Designing a minibinder against RaiA

The target is the bacterial ribosome-associated translation inhibitor RaiA.

Target sequence: MNIDITARNFTPSPKLKTLIHEKLNGLLKYDSNIMSSKVVLLKEGRAEKIELILKSNRANYITKCYSSVFEKTLMNAVDKIKVQIKKQNVSKNQLNNKNKPYEKVEESFLD

Starting binder sequence: MLSKRAEELLKAFMTEMNEGKSLDEMRDILIEFYDYSEDKISYEESNEIMNALFEIYDKREREAQ

The two are predicted to dock like this:
Amino acid sequence: MNIDITARNFTPSPKLKTLIHEKLNGLLKYDSNIMSSKVVLLKEGRAEKIELILKSNRANYITKCYSSVFEKTLMNAVDKIKVQIKKQNVSKNQLNNKNKPYEKVEESFLD
Amino acid sequence: MLSKRAEELLKAFMTEMNEGKSLDEMRDILIEFYDYSEDKISYEESNEIMNALFEIYDKREREAQ
Repeated sequence: MNIDITARNFTPSPKLKTLIHEKLNGLLKYDSNIMSSKVVLLKEGRAEKIELILKSNRANYITKCYSSVFEKTLMNAVDKIKVQIKKQNVSKNQLNNKNKPYEKVEESFLD
Repeated sequence: MLSKRAEELLKAFMTEMNEGKSLDEMRDILIEFYDYSEDKISYEESNEIMNALFEIYDKREREAQ
């Protein structure tokens, strides 16, 4: 997937950039149709904040998290996106089950 | 087709997105919708509204570049 990292007023370390790429590409196991993501990194006081936007062909996922360390914030944000993806997958499965035709072949036994 | 509650949420959040917000504020509105709608409408309806709200955000993002 295409990953765009924007850091406000600082330069993220190569280690953090690598971790972002690894964790976001890991989301493809849950939704293989994710095409792009935008990552906004912000330091505010002692808080290290991450905003994630992920775009799939049928859904848009968005979250914002903070903690004292970007690596922990990233893990929390990715976990929140996983929850959103899983909810989408459950909804699709429920629609498929509702589309299953009923089997009333013997309902016409009066003919 | 959207339920009455989903149509009310769509109308309210579309209005909020169009009130001259910054891109940062628009992202906060998108997150607010996702959190607020979680137990009020179906996920299918929420996703449809989220996609519509993102179209507004994406247009504004393109115009800002």

Every structure and binding outcome described here is a computed prediction, not a measurement.

1. The first mutant, D24E/D28E/I31W, is predicted to bind far more weakly than the starting design. In the original helix 2, binder D24 and D28 form salt bridges with target R8 and K64, while binder I31 lies against target I62, T63 and K64. The mutant has no reliable docked structure. The bulky tryptophan may not fit, but the three mutations cannot be separated. The starting sequence remains our working design.

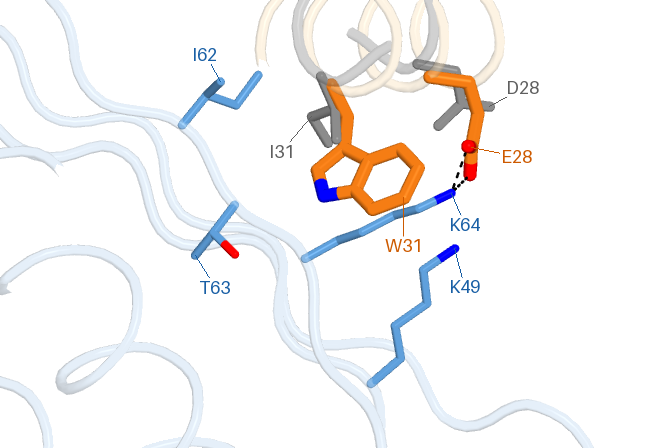
I31W and D28E near target K49, I62, T63 and K64, with old side chains in gray, new ones in orange and target residues in blue. Only one of the repeated predictions is pictured each time, with dashes for its possible hydrogen bonds; a bond that most other predictions lack is treated as absent in the text.

2. D24N yields a binder expected to grip the target less firmly than the working design. Asparagine is about the size of aspartate but uncharged, and the salt bridge with target R8 fades to a marginal contact. New contacts elsewhere, including a hydrogen bond from binder Y34 to the backbone of target N60, do not compensate. Negative charge at position 24 seems useful.

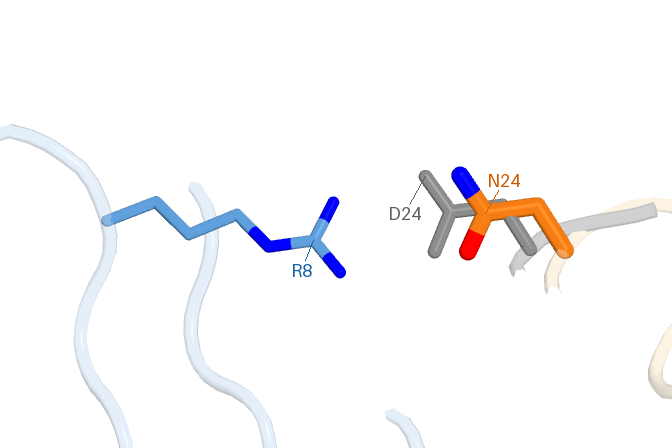
D24N beside target R8.

3. Predicted affinity following S46F turns out much lower. Binder S46, in helix 3, has no lasting contact with the target, and the mutant cannot be placed with confidence, so contacts do not explain the loss. A large ring here might disturb the packing of the binder's own helices.

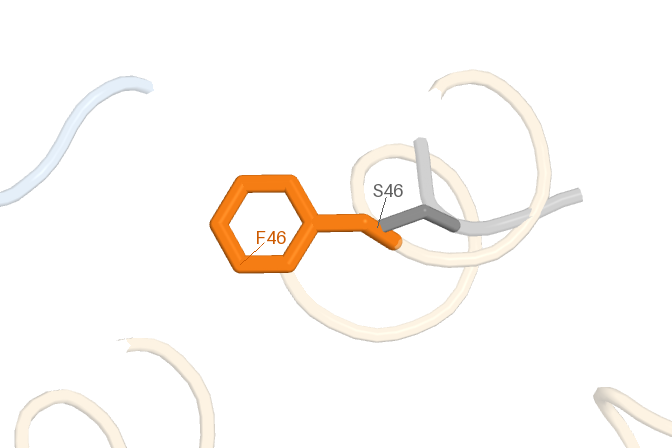
S46F overlaid on the working design's pose, with no target residue near enough to draw.

4. With E44F, the binder grips the target worse in the prediction. Binder E44, in helix 3, rests against target L95. Phenylalanine might seem a natural partner for leucine, yet it finds no stable contact. The binder shifts, its I31 leaving target T63 and its Y43 leaving target Q88 and S91, which probably accounts for the loss.

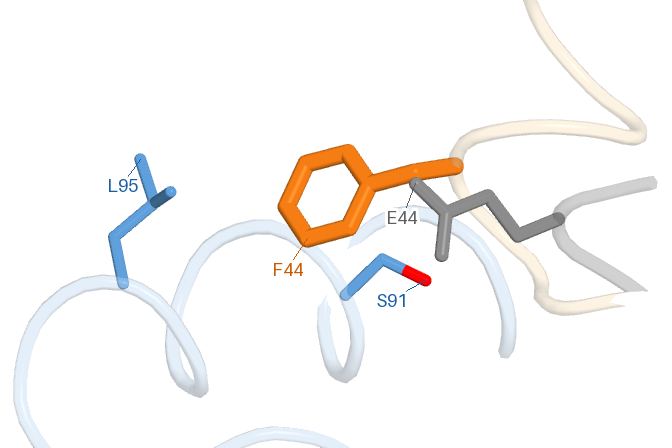
E44F with target S91 and L95.

5. With D24E/Y34N/Y43L, the predicted hold on the target loosens sharply. Besides lengthening the acid that pairs with target R8, this removes two tyrosines facing a target helix. Binder Y34 leans on target Q84, while binder Y43 hydrogen-bonds to the Q84 backbone and lies along target K87, Q88 and S91. No trustworthy pose emerges, and we cannot blame any one mutation.

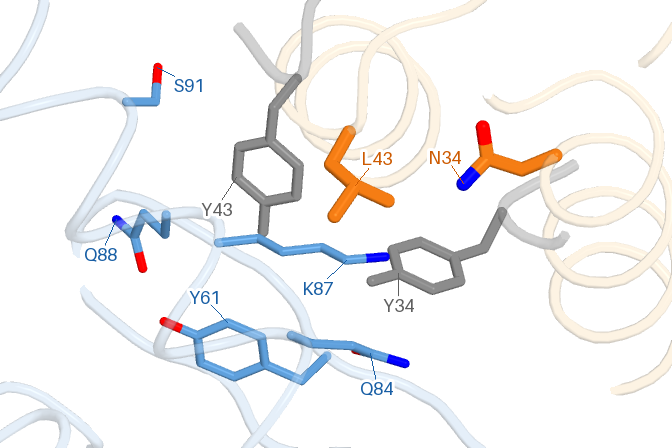
Y43L and Y34N overlaid on the working design's pose, near target Y61, Q84, K87, Q88 and S91.

6. Following N47W, the target is expected to be bound far worse than by the working design. Binder N47, in helix 3, hydrogen-bonds to the backbone of target R58 and touches target A59. The mutant's position on the target is uncertain. A small polar residue so close to the target backbone probably leaves too little room for an indole ring.

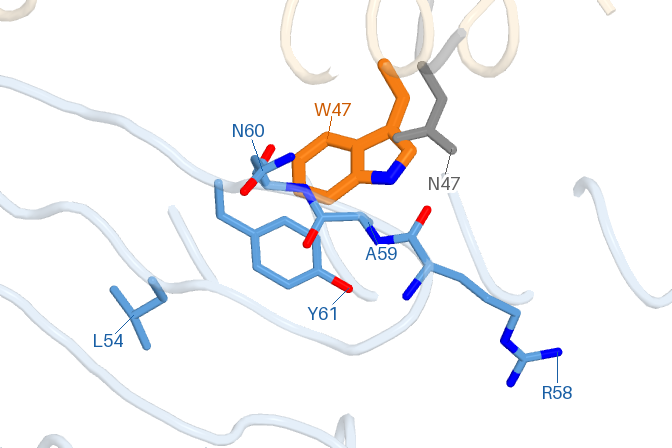
N47W overlaid on the working design's pose, near target R58, A59, N60 and Y61.

7. The mutant I31V/Y34H/Y43K is computed to bind much more weakly than the working design, and its binding mode is unresolved. Valine offers less surface to target I62, T63 and K64, histidine changes the ring beside target Q84, and lysine brings positive charge near target K87. Any of these could contribute.

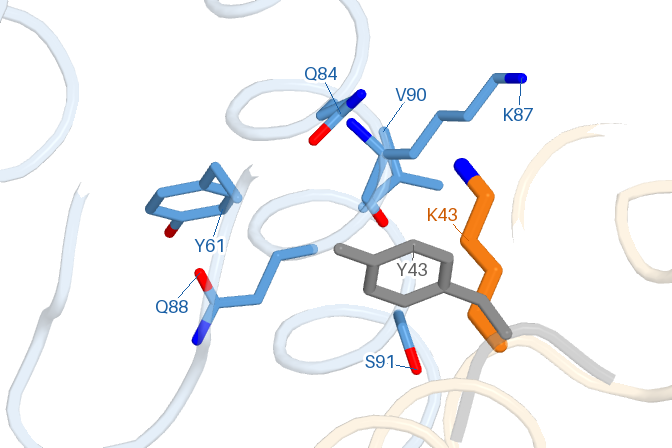
Y43K overlaid on the working design's pose, near target Q84, K87, Q88 and S91.

8. R27M yields a binder predicted to grip far less firmly, with no dependable pose. Binder R27, in helix 2, lies across target I53 and I62 and forms a salt bridge with target E51. Methionine keeps a long nonpolar chain and removes the like charge near target R8, but it cannot pair with E51. That pairing appears to outweigh any repulsion.

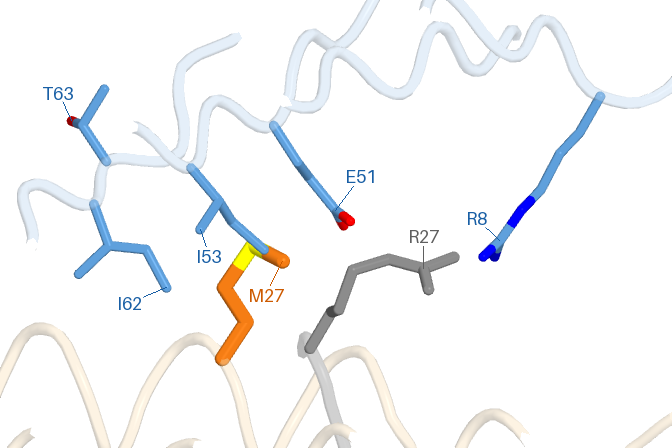
R27M among target R8, E51, I53 and I62.

9. Computed affinity following D28N/E44Q/F54L turns out far lower. At binder position 28, the salt bridge with target K64 becomes a hydrogen bond, and Q44 only grazes target L95. In helix 3, binder F54 covers target I53, N60 and I62, whereas leucine meets K55 and N60 and misses both isoleucines. Binder Y57 also loses target I53. Weaker charge pairing and poorer nonpolar cover may both matter.

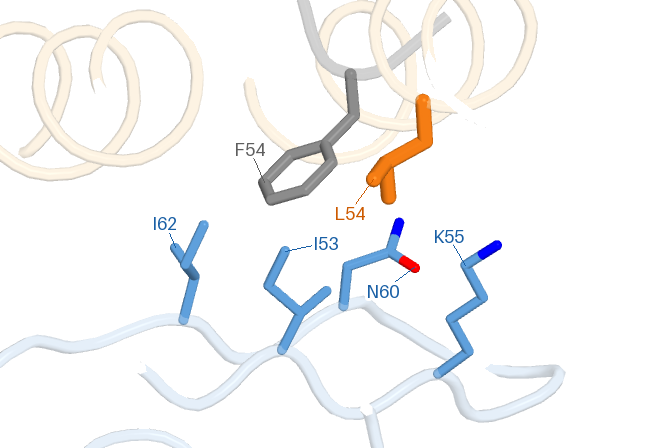
F54L with target I53, K55, N60 and I62.

10. With Y43L alone, the binder is predicted to grip the target better. Leucine gives up the tyrosine's contacts with target Q84 and K87 but keeps Q88 and S91. Binder N47 trades its hydrogen bond to the target R58 backbone for one to Q88, binder F54 gains target K55, and binder E44 leaves target L95. The smaller side chain may let helix 3 settle more favorably. Mutant 5 also carried Y43L, so a combination can hide a useful mutation. This becomes the working design.

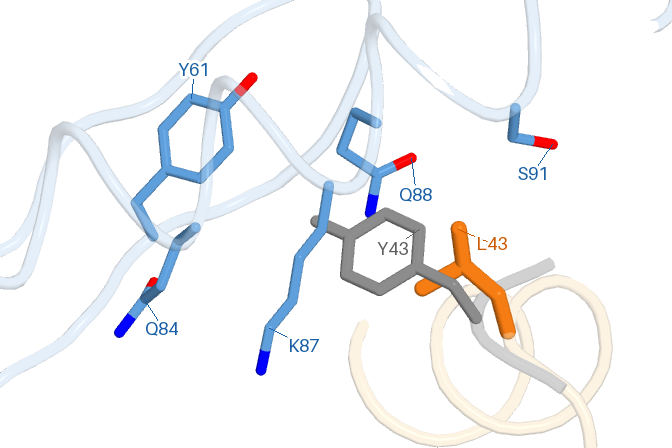
Y43L near target Q84, K87, Q88 and S91.

11. With D24E/Y34L/E38A, the modelled hold on the target tightens. The longer acid at binder position 24 pairs with target K49 instead of R8, although it also approaches the like charge of target E51. Binder L34 only brushes target I62 and Q84, where tyrosine rested on Q84, and A38 gives up the salt bridge with target K87. The contacts do not clearly explain the gain, and no single mutation can take credit. All three join Y43L in the working design.

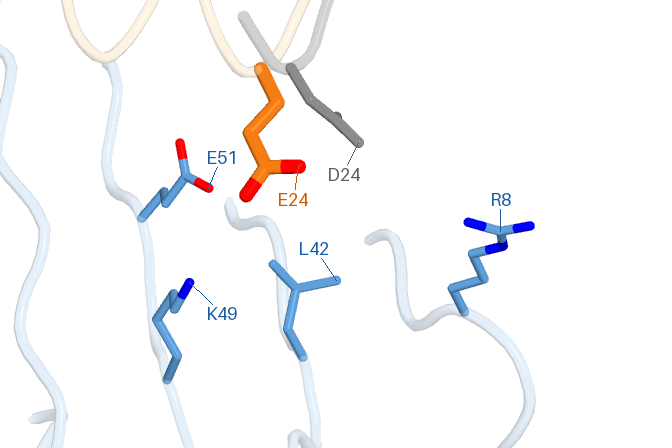
D24E with target R8, L42, K49 and E51.

12. Following E8R/I31F/S46F, the target is predicted to be bound much worse than by the working design, with no convincing pose. Binder E8, in helix 1, and binder S46 have no regular target partners, while I31F puts a ring against target I62, T63 and K64. S46F was already damaging alone, so we learn little about the other two.

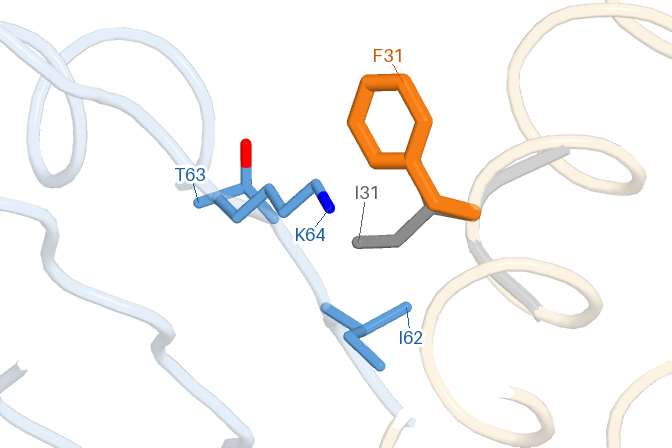
I31F overlaid on the working design's pose, beside target I62, T63 and K64.

13. The L34N mutant is expected to bind more weakly than the working design. Both side chains merely skim target I62 and Q84, so the contacts offer no explanation. Leucine favors a helix more than asparagine does, and may help keep the binder's helix 2 in shape.

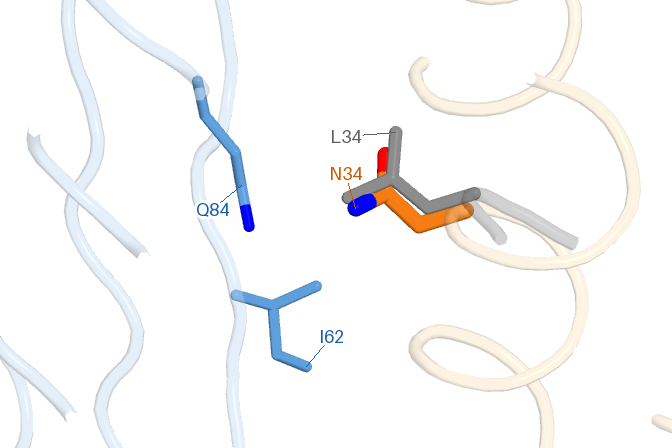
L34N near target I62 and Q84.

14. I31F alone yields a binder that grips far less firmly in the prediction. The contacts of binder I31 with target I62, T63 and K64 give way to an uncertain pose. Phenylalanine is hydrophobic too, so shape is the likely problem. The tryptophan and valine mutants are consistent with a close fit for isoleucine, though both carried other mutations.

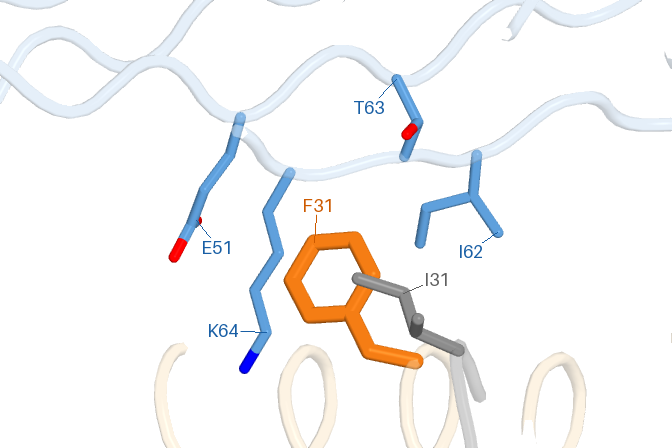
I31F with target E51, I62, T63 and K64.

15. Modelled affinity following F54L alone turns out lower. Leucine keeps target I53, K55 and N60 but fails to reach I62. Binder R27 also leaves I62, now touching target V40, and binder D28 moves near the like charge of target E51. Both residues lost I62 in mutant 9 as well, suggesting that the larger ring helps keep this nonpolar patch covered.

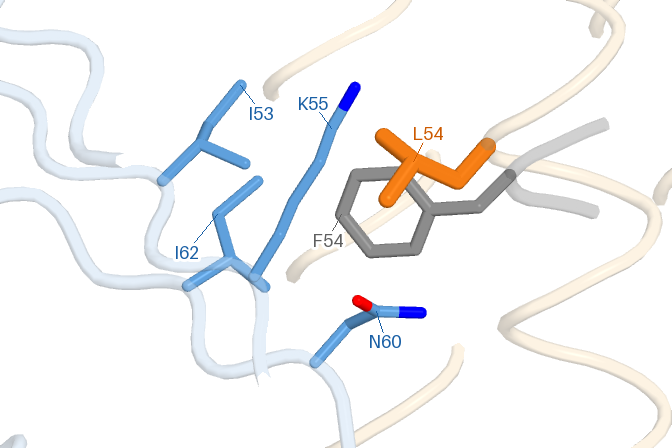
F54L against target I53, K55, N60 and I62.

16. With I31F/D39K/S46F, the binder is computed to grip the target far worse and has no well-defined placement. Of the three original binder residues, only I31 has steady target contacts, on the strand from I62 to K64. Each phenylalanine has caused a large loss alone, so the effect of D39K is obscured.

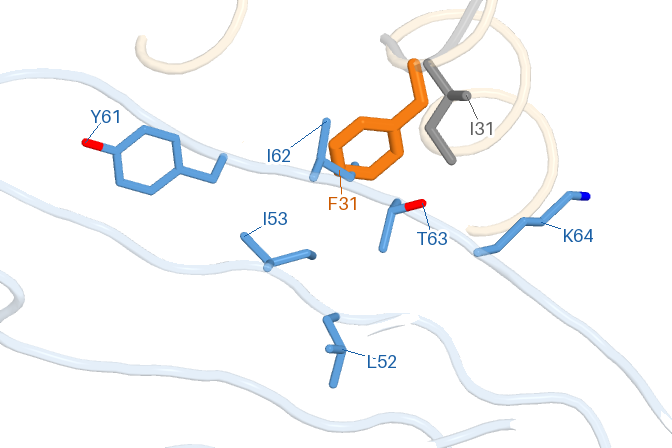
I31F overlaid on the working design's pose, near target I53, I62, T63 and K64.

17. With D39K alone, the predicted hold on the target is essentially unchanged. Binder position 39 lies in a loop, and neither side chain engages the target, which probably explains why reversing the charge is tolerated. The phenylalanines are therefore the likelier cause of the loss in mutant 16. The working design keeps D39.

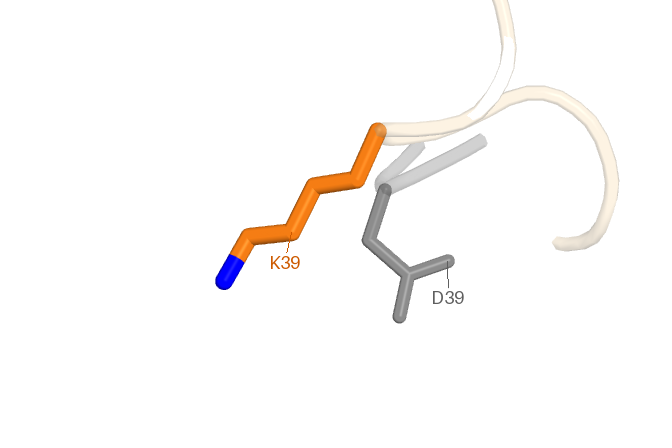
D39K, with no target residue near enough to draw.

The best design overall is mutant 11, which carries D24E/Y34L/E38A/Y43L. It has a confidently modelled interface and is predicted to bind far better than the starting design.

Final binder sequence: MLSKRAEELLKAFMTEMNEGKSLEEMRDILIEFLDYSADKISLEESNEIMNALFEIYDKREREAQ

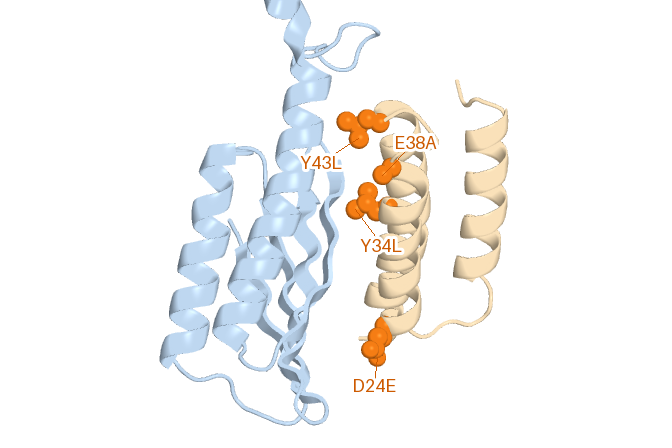
The final complex, with the target in pale blue, the binder in pale orange and the side chains that differ from the start as orange spheres.

For RaiA, the predictions favor closely fitted nonpolar cover over the strands bearing target I53 and I62. Binder R27, L30, I31, F54 and Y57 supply it, with isoleucine preferred at 31 and an aromatic ring at 54. Complementary charges surround this patch: binder R27 pairs with target E51, and binder E24, D28, D58 and E61 pair with target K49, K64, K55 and K38, respectively. Single mutations support the need for charge at 27 and 24, while the other pairs rest mainly on the modelled structure.

Toward the target helix, the predictions favor leucine over tyrosine at binder position 43, against target Q88 and S91. Small polar side chains fit nearby, with binder N47 and N51 hydrogen-bonding to target Q88 and N60. Leucine is also preferred to asparagine at binder position 34. The changes to avoid, on these predictions, are large aromatics at binder positions 31, 44, 46 and 47, loss of charge at 24 or 27, and a smaller side chain at 54.